The target is a DUF2442 domain-containing protein from Bacteroidota, and the binder is a 94-residue minibinder.

Target sequence: MGLFKDNITVDIDDNYLYLVIDNITYNFELKKISQRLYNANISDKKKFVLSPSKYGIHWFAIDEDLSISALLKMQTDI

Starting binder sequence: QKFRIIIYYRDPKGKRGKLEAERNSEDVLKELRKAAKSEEARKAVEKTKGKLDEILKVEDSEKAQELAAEAEIILNEGFGPNFLFIFGVVPKNQ

Predicted starting complex, target first:
Amino acid sequence: MGLFKDNITVDIDDNYLYLVIDNITYNFELKKISQRLYNANISDKKKFVLSPSKYGIHWFAIDEDLSISALLKMQTDI
Amino acid sequence: QKFRIIIYYRDPKGKRGKLEAERNSEDVLKELRKAAKSEEARKAVEKTKGKLDEILKVEDSEKAQELAAEAEIILNEGFGPNFLFIFGVVPKNQ
């Protein structure tokens, strides 16, 4: 399943990854989705790019990759 | 040639890796073909060849990113959810 628009915003803090898609915010605990990302300092956590098709996120300081579709499958209601 | 191609991947066992091509798309295609175990994955790999070749030839960054986006979608859809492929198109150092 691919993403089709430039309406995805990614943000991150010490404990959470935030995806805003179509004005809906999805929160993901870093401890649950990537220990490597959780353990990175805040500067490295913020060193990411969306992949060309927005299929995933690449953190270039720590070589971590996450699939946005896989993250959304982990989603609980809020 | 202004760009090189990086593909970050995770296989079904969770093993991470990186494939790179600077001059020839075969540097990447050989490994993708080895990983392709279904007809859908094999077709996807061959569909990307032209796009990878063109990324290595173009001078326009936007065009290179568009080609990478198309190839990325093709690979991920053809290999299915047990693989992850994340493309990067990186300027060559001059």

The site joins two kinds of surface. One is a loop running from Ser51 to Tyr55, with Pro52 exposed among polar neighbors and the N-terminal residues Met1, Gly2 and Phe4 close by. The other is a set of strands offering His58 and an acidic run, Asp63, Glu64 and Asp65, with Arg36 nearby on a helix. The binder meets the loop mainly with its third helix and the strands with its own strands. Structures and binding effects here are all computed, not measured, and any of them may be mistaken.

Each variant is built on the incumbent, the best design so far, which at first is the starting design.

### Variant 1: Arg10, Arg16, Ile86

The mutations are arginine 10 to leucine, arginine 16 to asparagine and isoleucine 86 to glutamine, all on the binder's strands. The combination is strongly disfavored by the calculation, and the incumbent stays. Before the change, Arg10 hydrogen-bonds to the backbone of the target's Asp65, Arg16 forms a salt bridge with Glu64 despite lying near the like-charged Arg36, and Ile86 rests against Ser51, Gly56 and Asp65. Afterwards the model finds no reliable placement for the binder, so no new contacts can be read. A plausible reason is the loss of two positive charges facing an acidic strand, though the three mutations can't be separated.

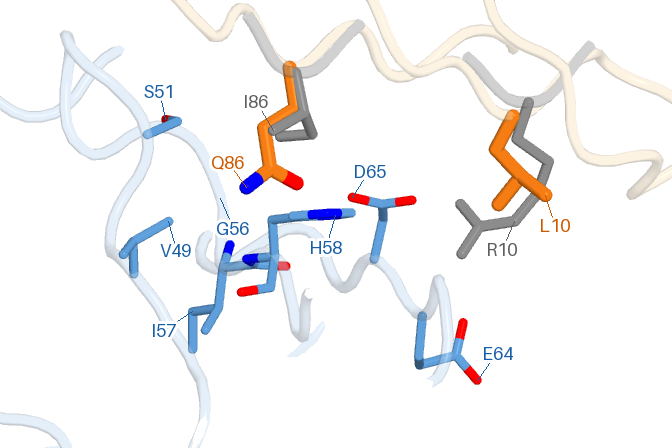
Arginine 10 to leucine and isoleucine 86 to glutamine, laid onto the earlier pose near the target's Ser51, Gly56, Glu64 and Asp65, with the old side chains gray, the new ones orange and the target's residues blue. Here and below, any dashes link polar atoms that lie close in one sampled model; the text counts only contacts that most of the models share.

### Variant 2: Tyr8, Glu72

Here the mutations are tyrosine 8 to histidine, on strand 1, and glutamate 72 to tyrosine, on helix 3. The calculation strongly disfavors the pair; the incumbent is unchanged. Tyr8 had been lying against the target's His58. Glu72 had been the anchor on the loop, hydrogen-bonding to Ser51 and Ser53, including the backbone of Ser53, and touching Tyr55. The modelled complex loses its definition, so the fate of each contact is unknown. Tyrosine is bulkier and lacks glutamate's negative charge, which may be why the serines are poorly served.

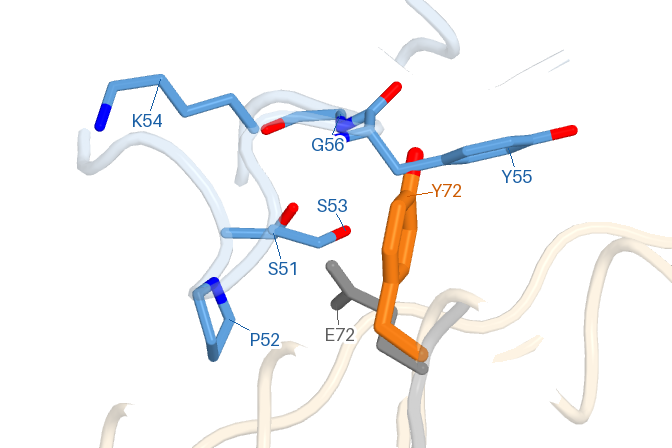
Glutamate 72 to tyrosine, laid onto the earlier pose beside the target's Ser51, Ser53 and Tyr55.

### Variant 3: Ala69, Glu72, Glu77, Leu84

This variant combines alanine 69 to phenylalanine, glutamate 72 to glutamine and glutamate 77 to lysine, all on helix 3, with leucine 84 to glutamine on strand 3. It is strongly disfavored by the calculation and is not carried forward. In the incumbent, Ala69 sits on the target's Pro52 and Ser53, Glu77 only grazes Gly2, and Leu84 covers Tyr55, Asp65 and Ser67. None of these contacts can be traced in the variant, whose pose is not trustworthy. One likely contributor is size: phenylalanine is far larger than the alanine that fits against the loop. With four mutations together, no single one can be blamed.

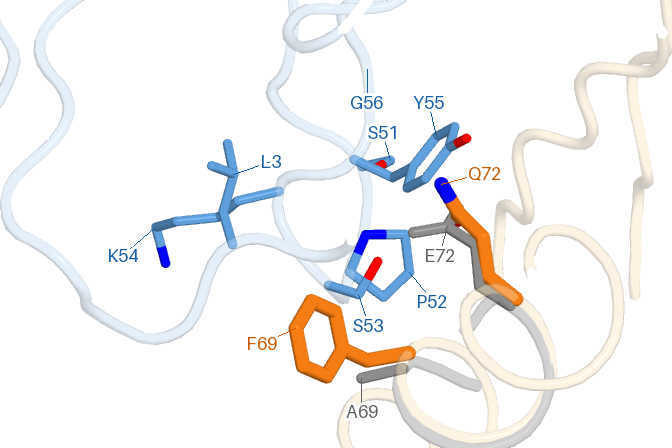
Alanine 69 to phenylalanine and glutamate 72 to glutamine, laid onto the earlier pose by the target's Ser51, Pro52, Ser53 and Tyr55.

### Variant 4: Arg16, Ala68, Glu72, Leu84

Arginine 16 becomes tyrosine, alanine 68 isoleucine, glutamate 72 aspartate and leucine 84 arginine. Again the calculation strongly disfavors the result, and the incumbent holds. Ala68, on helix 3, had been resting on the target's Pro52, next to Glu72 and its serine hydrogen bonds. The new placement is too uncertain to compare. Aspartate keeps the negative charge of glutamate but is shorter, so it may not reach the serines as well; the other three mutations could matter as much.

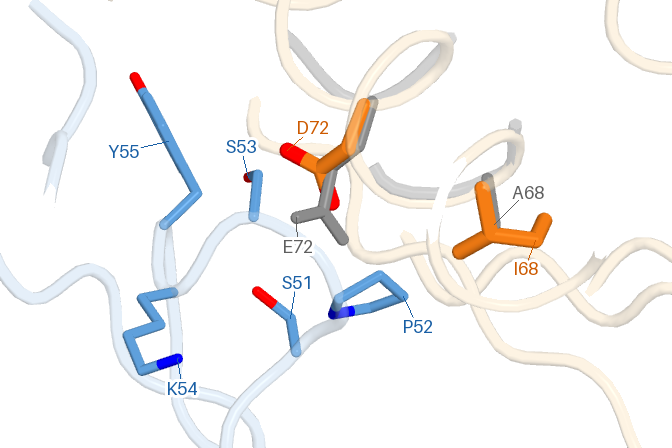
Alanine 68 to isoleucine and glutamate 72 to aspartate, laid onto the earlier pose near the target's Ser51, Pro52 and Ser53.

### Variant 5: Ala68, Ile86

The mutations are alanine 68 to histidine and isoleucine 86 to alanine. This pair is disfavored by the calculation, less severely than the variants before it, and the incumbent remains. The pose is readable this time. His68 still rests on the target's Pro52, while Ala86 keeps only marginal contact with Ser51 and Asp65 and loses Gly56. Elsewhere, Ala69 gains Phe4 and Glu72 loses its contact with Tyr55. The small side chain at 86 probably leaves the strand surface underfilled, but the histidine may share the cost.

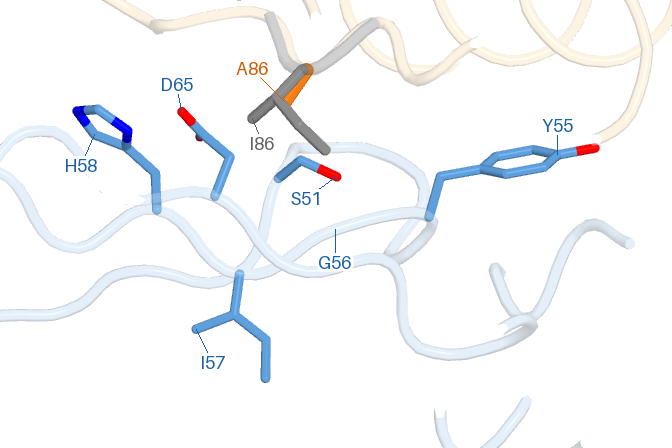
Isoleucine 86 to alanine beside the target's Ser51, Gly56 and Asp65.

### Variant 6: Arg16, Glu72

Two charge-preserving mutations are made: arginine 16 to lysine and glutamate 72 to aspartate. The calculation strongly disfavors them together, so neither is kept. Arg16 had paired with the target's Glu64, and Glu72 with Ser51 and Ser53. No dependable pose remains to show what replaces those contacts. Since both charges are retained, the inference is that charge alone is not enough and that side-chain size or shape counts too.

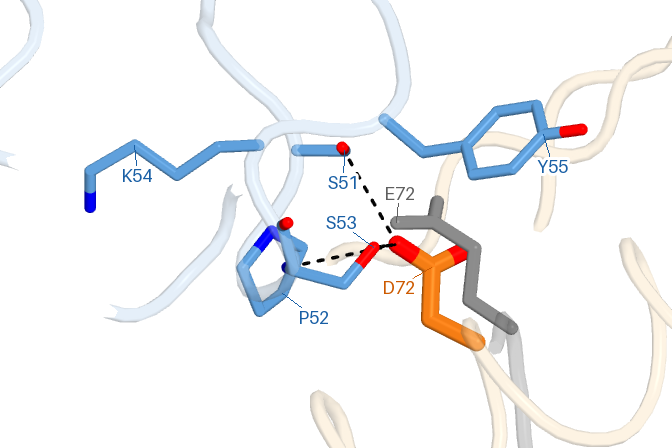
Glutamate 72 to aspartate near the target's Ser51, Ser53 and Tyr55.

### Variant 7: Ile86, Gly88

On strand 3, isoleucine 86 becomes valine and glycine 88 becomes glutamine. The pair is favored by the calculation and becomes the new incumbent. Val86 keeps its contact with the target's Asp65 but gives up Ser51 and Gly56. Gln88 reaches Phe60, where glycine had no steady contact, and Ile73 on helix 3 now touches Phe4. A reasonable reading is that the added side chain at 88 repays what the slightly smaller one at 86 gives up, though the two were not tested apart.

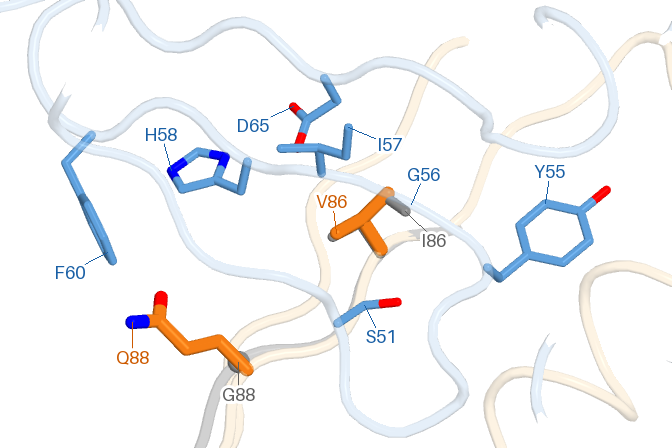
Isoleucine 86 to valine and glycine 88 to glutamine, with the target's Ser51, Gly56, Phe60 and Asp65.

### Variant 8: Ala68, Glu72

Alanine 68 becomes asparagine and glutamate 72 becomes lysine, both on the helix facing the loop. This is strongly disfavored by the calculation; the incumbent is retained. Ala68 had rested on the target's Pro52, and Glu72 had held Ser51 and Ser53. The model can't place the variant with confidence. Lysine reverses the charge at 72, a likely problem where a negative side chain had been making the hydrogen bonds, while a polar asparagine is a weaker match for proline.

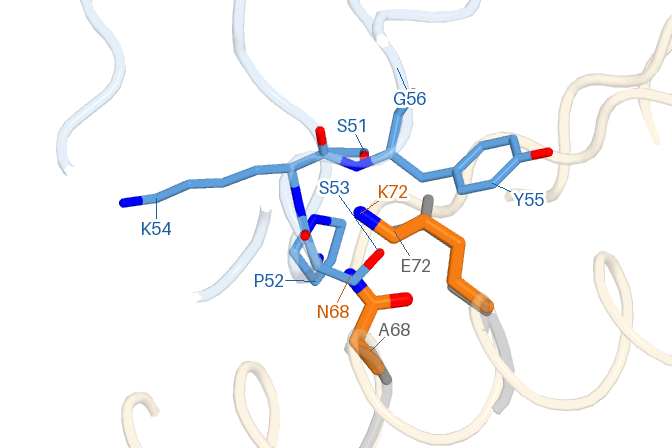
Alanine 68 to asparagine and glutamate 72 to lysine, laid onto the earlier pose by the target's Ser51, Pro52 and Ser53.

### Variant 9: Val28, Val45, Val58

The mutations are valine 28 to leucine on helix 1, valine 45 to isoleucine on helix 2 and valine 58 to threonine in a loop. Together they are favored by the calculation, and all three are carried forward. None of these positions has a steady contact with the target, before or after. The contacts therefore don't explain the gain, and it can't be assigned to any one mutation.

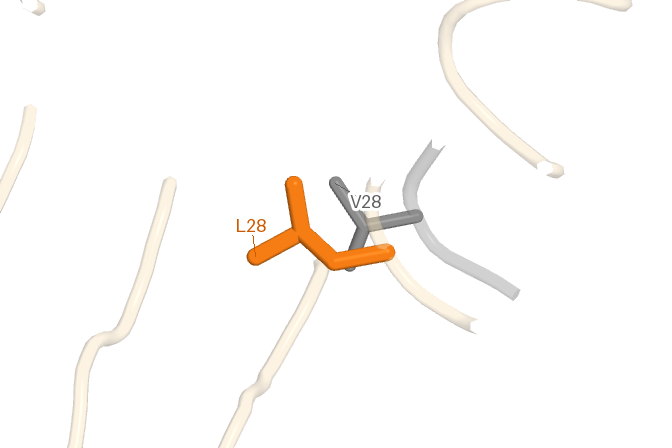
Valine 28 to leucine, at a position with no target residue close enough to be drawn.

### Variant 10: Tyr8, Gln65, Val89, Lys92

Tyrosine 8 becomes phenylalanine, glutamine 65 methionine, valine 89 isoleucine and lysine 92 glutamate. The calculation favors this set, which becomes the incumbent. Phe8 rests on the target's His58 just as Tyr8 did. Met65, on helix 3, now lies against Pro52, which glutamine had only grazed. Positions 89 and 92 have no steady target contact in either version. The greasy methionine may suit the proline better, but the gain belongs to the group.

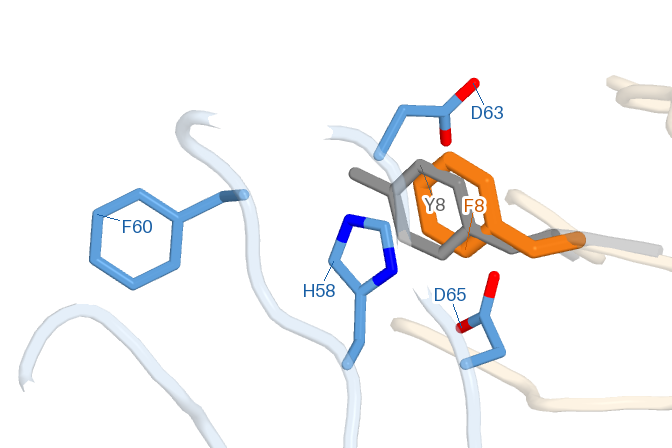
Tyrosine 8 to phenylalanine near the target's His58 and Asp65.

### Variant 11: Phe8, Glu66

The mutations are phenylalanine 8 to asparagine and glutamate 66 to serine. The calculation neither favors nor disfavors them to any clear degree, and the incumbent stays. Asn8 leaves the target's His58 for Asp65. Other residues shift as well: Lys18 forms a salt bridge with Asp63, and Gln88 hydrogen-bonds to His58 and rests on it. Ala69 loses Phe4, and Ser66 loses a marginal contact with the same residue. The new polar contacts may offset the lost aromatic one.

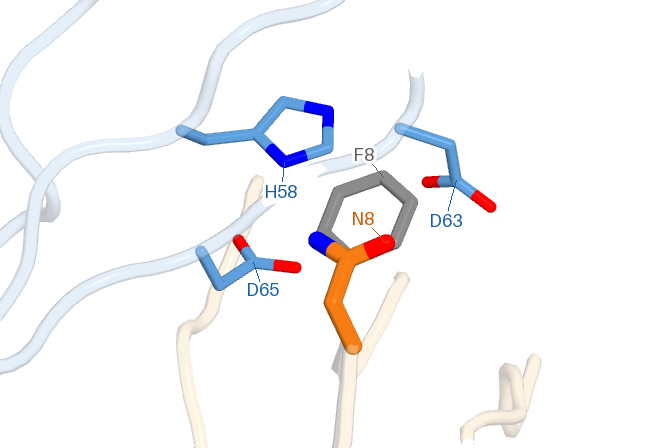
Phenylalanine 8 to asparagine beside the target's His58, Asp63 and Asp65.

### Variant 12: Phe8, Phe85

Phenylalanine 8 returns to tyrosine, and phenylalanine 85, on strand 3, becomes valine. The variant is disfavored by the calculation, leaving the incumbent in place. Tyr8 still rests on the target's His58 and even adds a hydrogen bond to it, while position 85 has only slight contact with Tyr55 throughout. The contacts don't account for the loss.

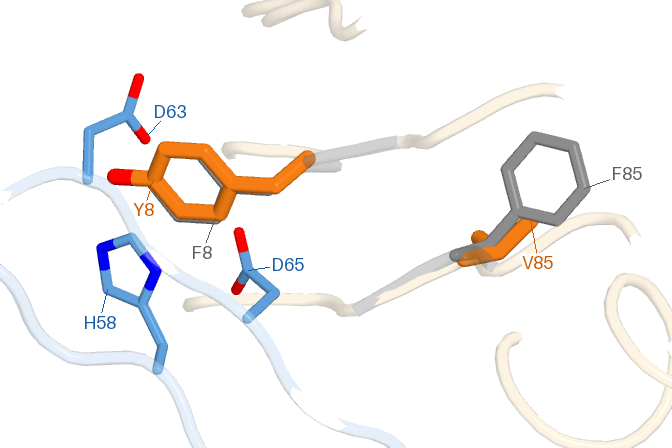
Phenylalanine 8 to tyrosine and phenylalanine 85 to valine, with the target's His58, Asp63 and Asp65.

### Variant 13: Phe8, Arg10

Both mutations lie on strand 1: phenylalanine 8 to leucine and arginine 10 to isoleucine. The pair is strongly disfavored by the calculation and is dropped. Leu8 still covers the target's His58. Arg10, by contrast, had made a salt bridge with Glu64 and a hydrogen bond to the backbone of Asp65; Ile10 merely rests on Asp65. Ala69 also loses Phe4. Replacing a positive charge with a greasy side chain beside two acids is the likelier cause, though leucine 8 is not cleared.

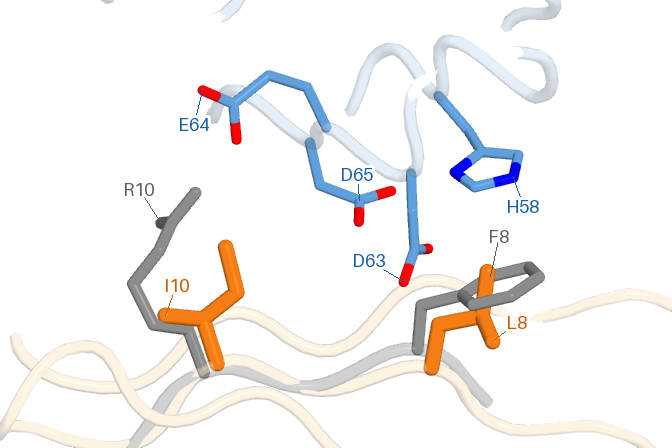
Phenylalanine 8 to leucine and arginine 10 to isoleucine, near the target's His58, Glu64 and Asp65.

### Variant 14: Leu52, Met65

Leucine 52, on helix 2, becomes phenylalanine, and methionine 65 becomes glutamate. The outcome is neutral by the calculation, so the incumbent is kept. Glu65 only grazes the target's Pro52, where methionine had rested firmly. Position 52 has no steady contact either way, and Ile73 gains Phe4. That new contact may compensate for the weaker hold on the proline.

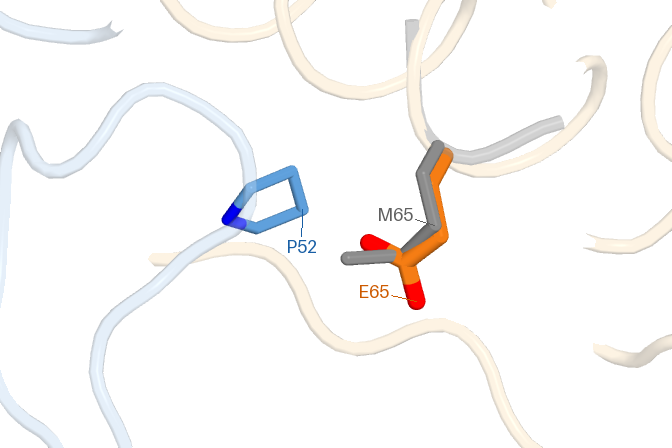
Methionine 65 to glutamate beside the target's Pro52.

### Variant 15: Phe8, Arg16, Ala68, Gln88

The mutations are phenylalanine 8 to alanine, arginine 16 to valine, alanine 68 to valine and glutamine 88 to histidine. The calculation strongly disfavors the combination, and the incumbent is untouched. Phe8 had covered the target's His58; Arg16 had paired with Glu64 while lying along Arg36; Ala68 had rested on Pro52; and Gln88 had grazed Val49. No credible pose survives. Valine can't replace arginine's charge, a probable factor among four.

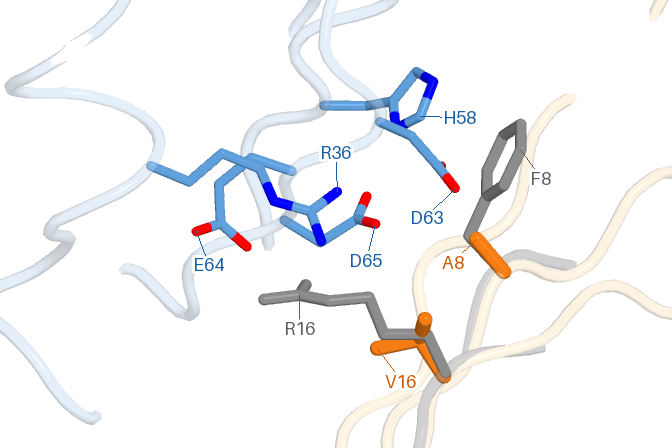
Phenylalanine 8 to alanine and arginine 16 to valine, laid onto the earlier pose near the target's Arg36, His58 and Glu64.

### Variant 16: Phe8, Ile45, Glu92

Three earlier mutations are reversed: phenylalanine 8 to tyrosine, isoleucine 45 to valine and glutamate 92 to lysine. The reversal is disfavored by the calculation, so the incumbent keeps all three residues. Tyr8 rests on the target's His58 as phenylalanine does, and the other two positions have no steady target contact. Nothing in the contacts explains the result.

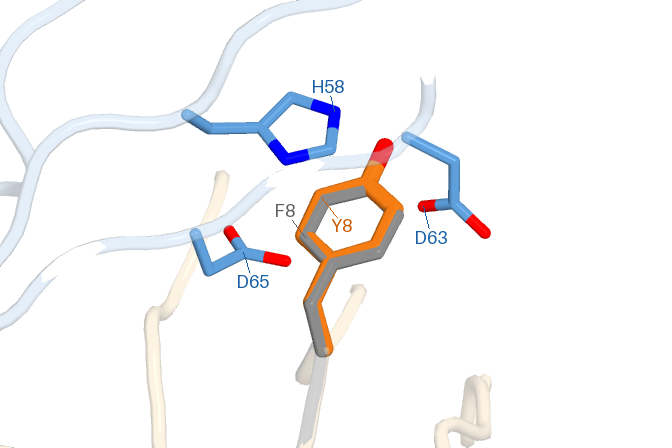
Phenylalanine 8 to tyrosine near the target's His58, Asp63 and Asp65.

### Variant 17: Arg16, Met65, Phe87

Arginine 16 becomes histidine, methionine 65 tyrosine and phenylalanine 87 isoleucine. This is strongly disfavored by the calculation, and the incumbent stands. His16 keeps a hydrogen bond to the target's Glu64 but not the salt bridge, and Tyr65 still rests on Pro52, which Ile87 now only grazes. Arg10 loses its salt bridge with Glu64, and both Glu72 and Leu84 lose Tyr55. New contacts from Ile73 to Tyr55 and Val86 to Ser51 evidently don't compensate. Weaker charge pairing with Glu64 is a likely part of the cost.

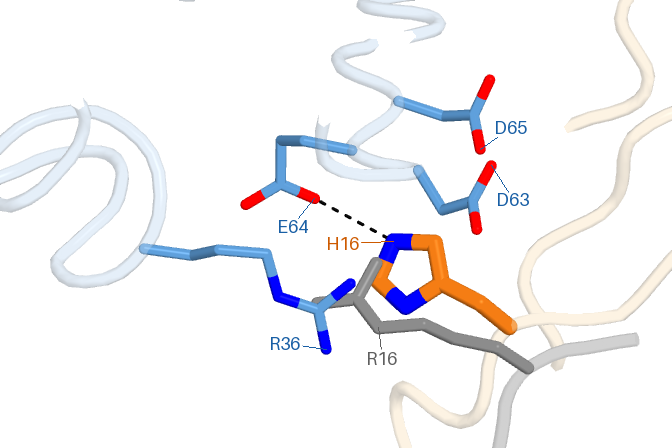
Arginine 16 to histidine beside the target's Arg36, Glu64 and Asp65.

### The design that stands

The best design overall is the incumbent set by variant 10, which also carries the mutations from variants 7 and 9. The calculation strongly favors it over the starting design, with a confidently modelled interface.

Final binder sequence: QKFRIIIFYRDPKGKRGKLEAERNSEDLLKELRKAAKSEEARKAIEKTKGKLDEILKTEDSEKAMELAAEAEIILNEGFGPNFLFVFQIVPENQ

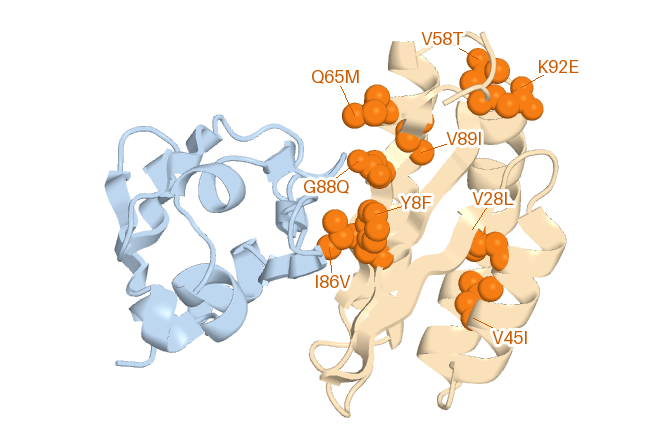
The whole final complex, with the target pale blue, the binder pale orange and the side chains that differ from the start shown as orange spheres.

### What this target wants from a binder

The predictions favor positive charge against the acidic strand. Arg10 and Arg16 both pair with the target's Glu64, and every variant that replaces either one is strongly disfavored. Even lysine at 16 fails, although always alongside other mutations.

On the loop, they favor glutamate at 72, hydrogen-bonded to Ser51 and Ser53. Tyrosine, glutamine, aspartate and lysine all appear in strongly disfavored variants, so both length and negative charge seem to matter, though none was tested alone.

Around Pro52, small alanines at 68 and 69 and an aromatic Phe87 are the safest choices; every variant altering them does worse, always in company. Methionine at 65 is compatible with the best design, but glutamate there brings no clear penalty.

On the strands, keep leucine at 84, since polar or charged replacements appear only in strongly disfavored sets. At 86, a mid-sized greasy side chain is favored: valine works alongside Gln88, while alanine and glutamine sit in disfavored variants. At 8, phenylalanine over His58 looks preferable to tyrosine, which is disfavored in both returns, yet asparagine in one pair costs nothing clear.

Avoid removing charge near Glu64, crowding the loop helix or changing several anchors at once. Positions away from the interface also deserve attention, because variant 9 is favored without touching the target.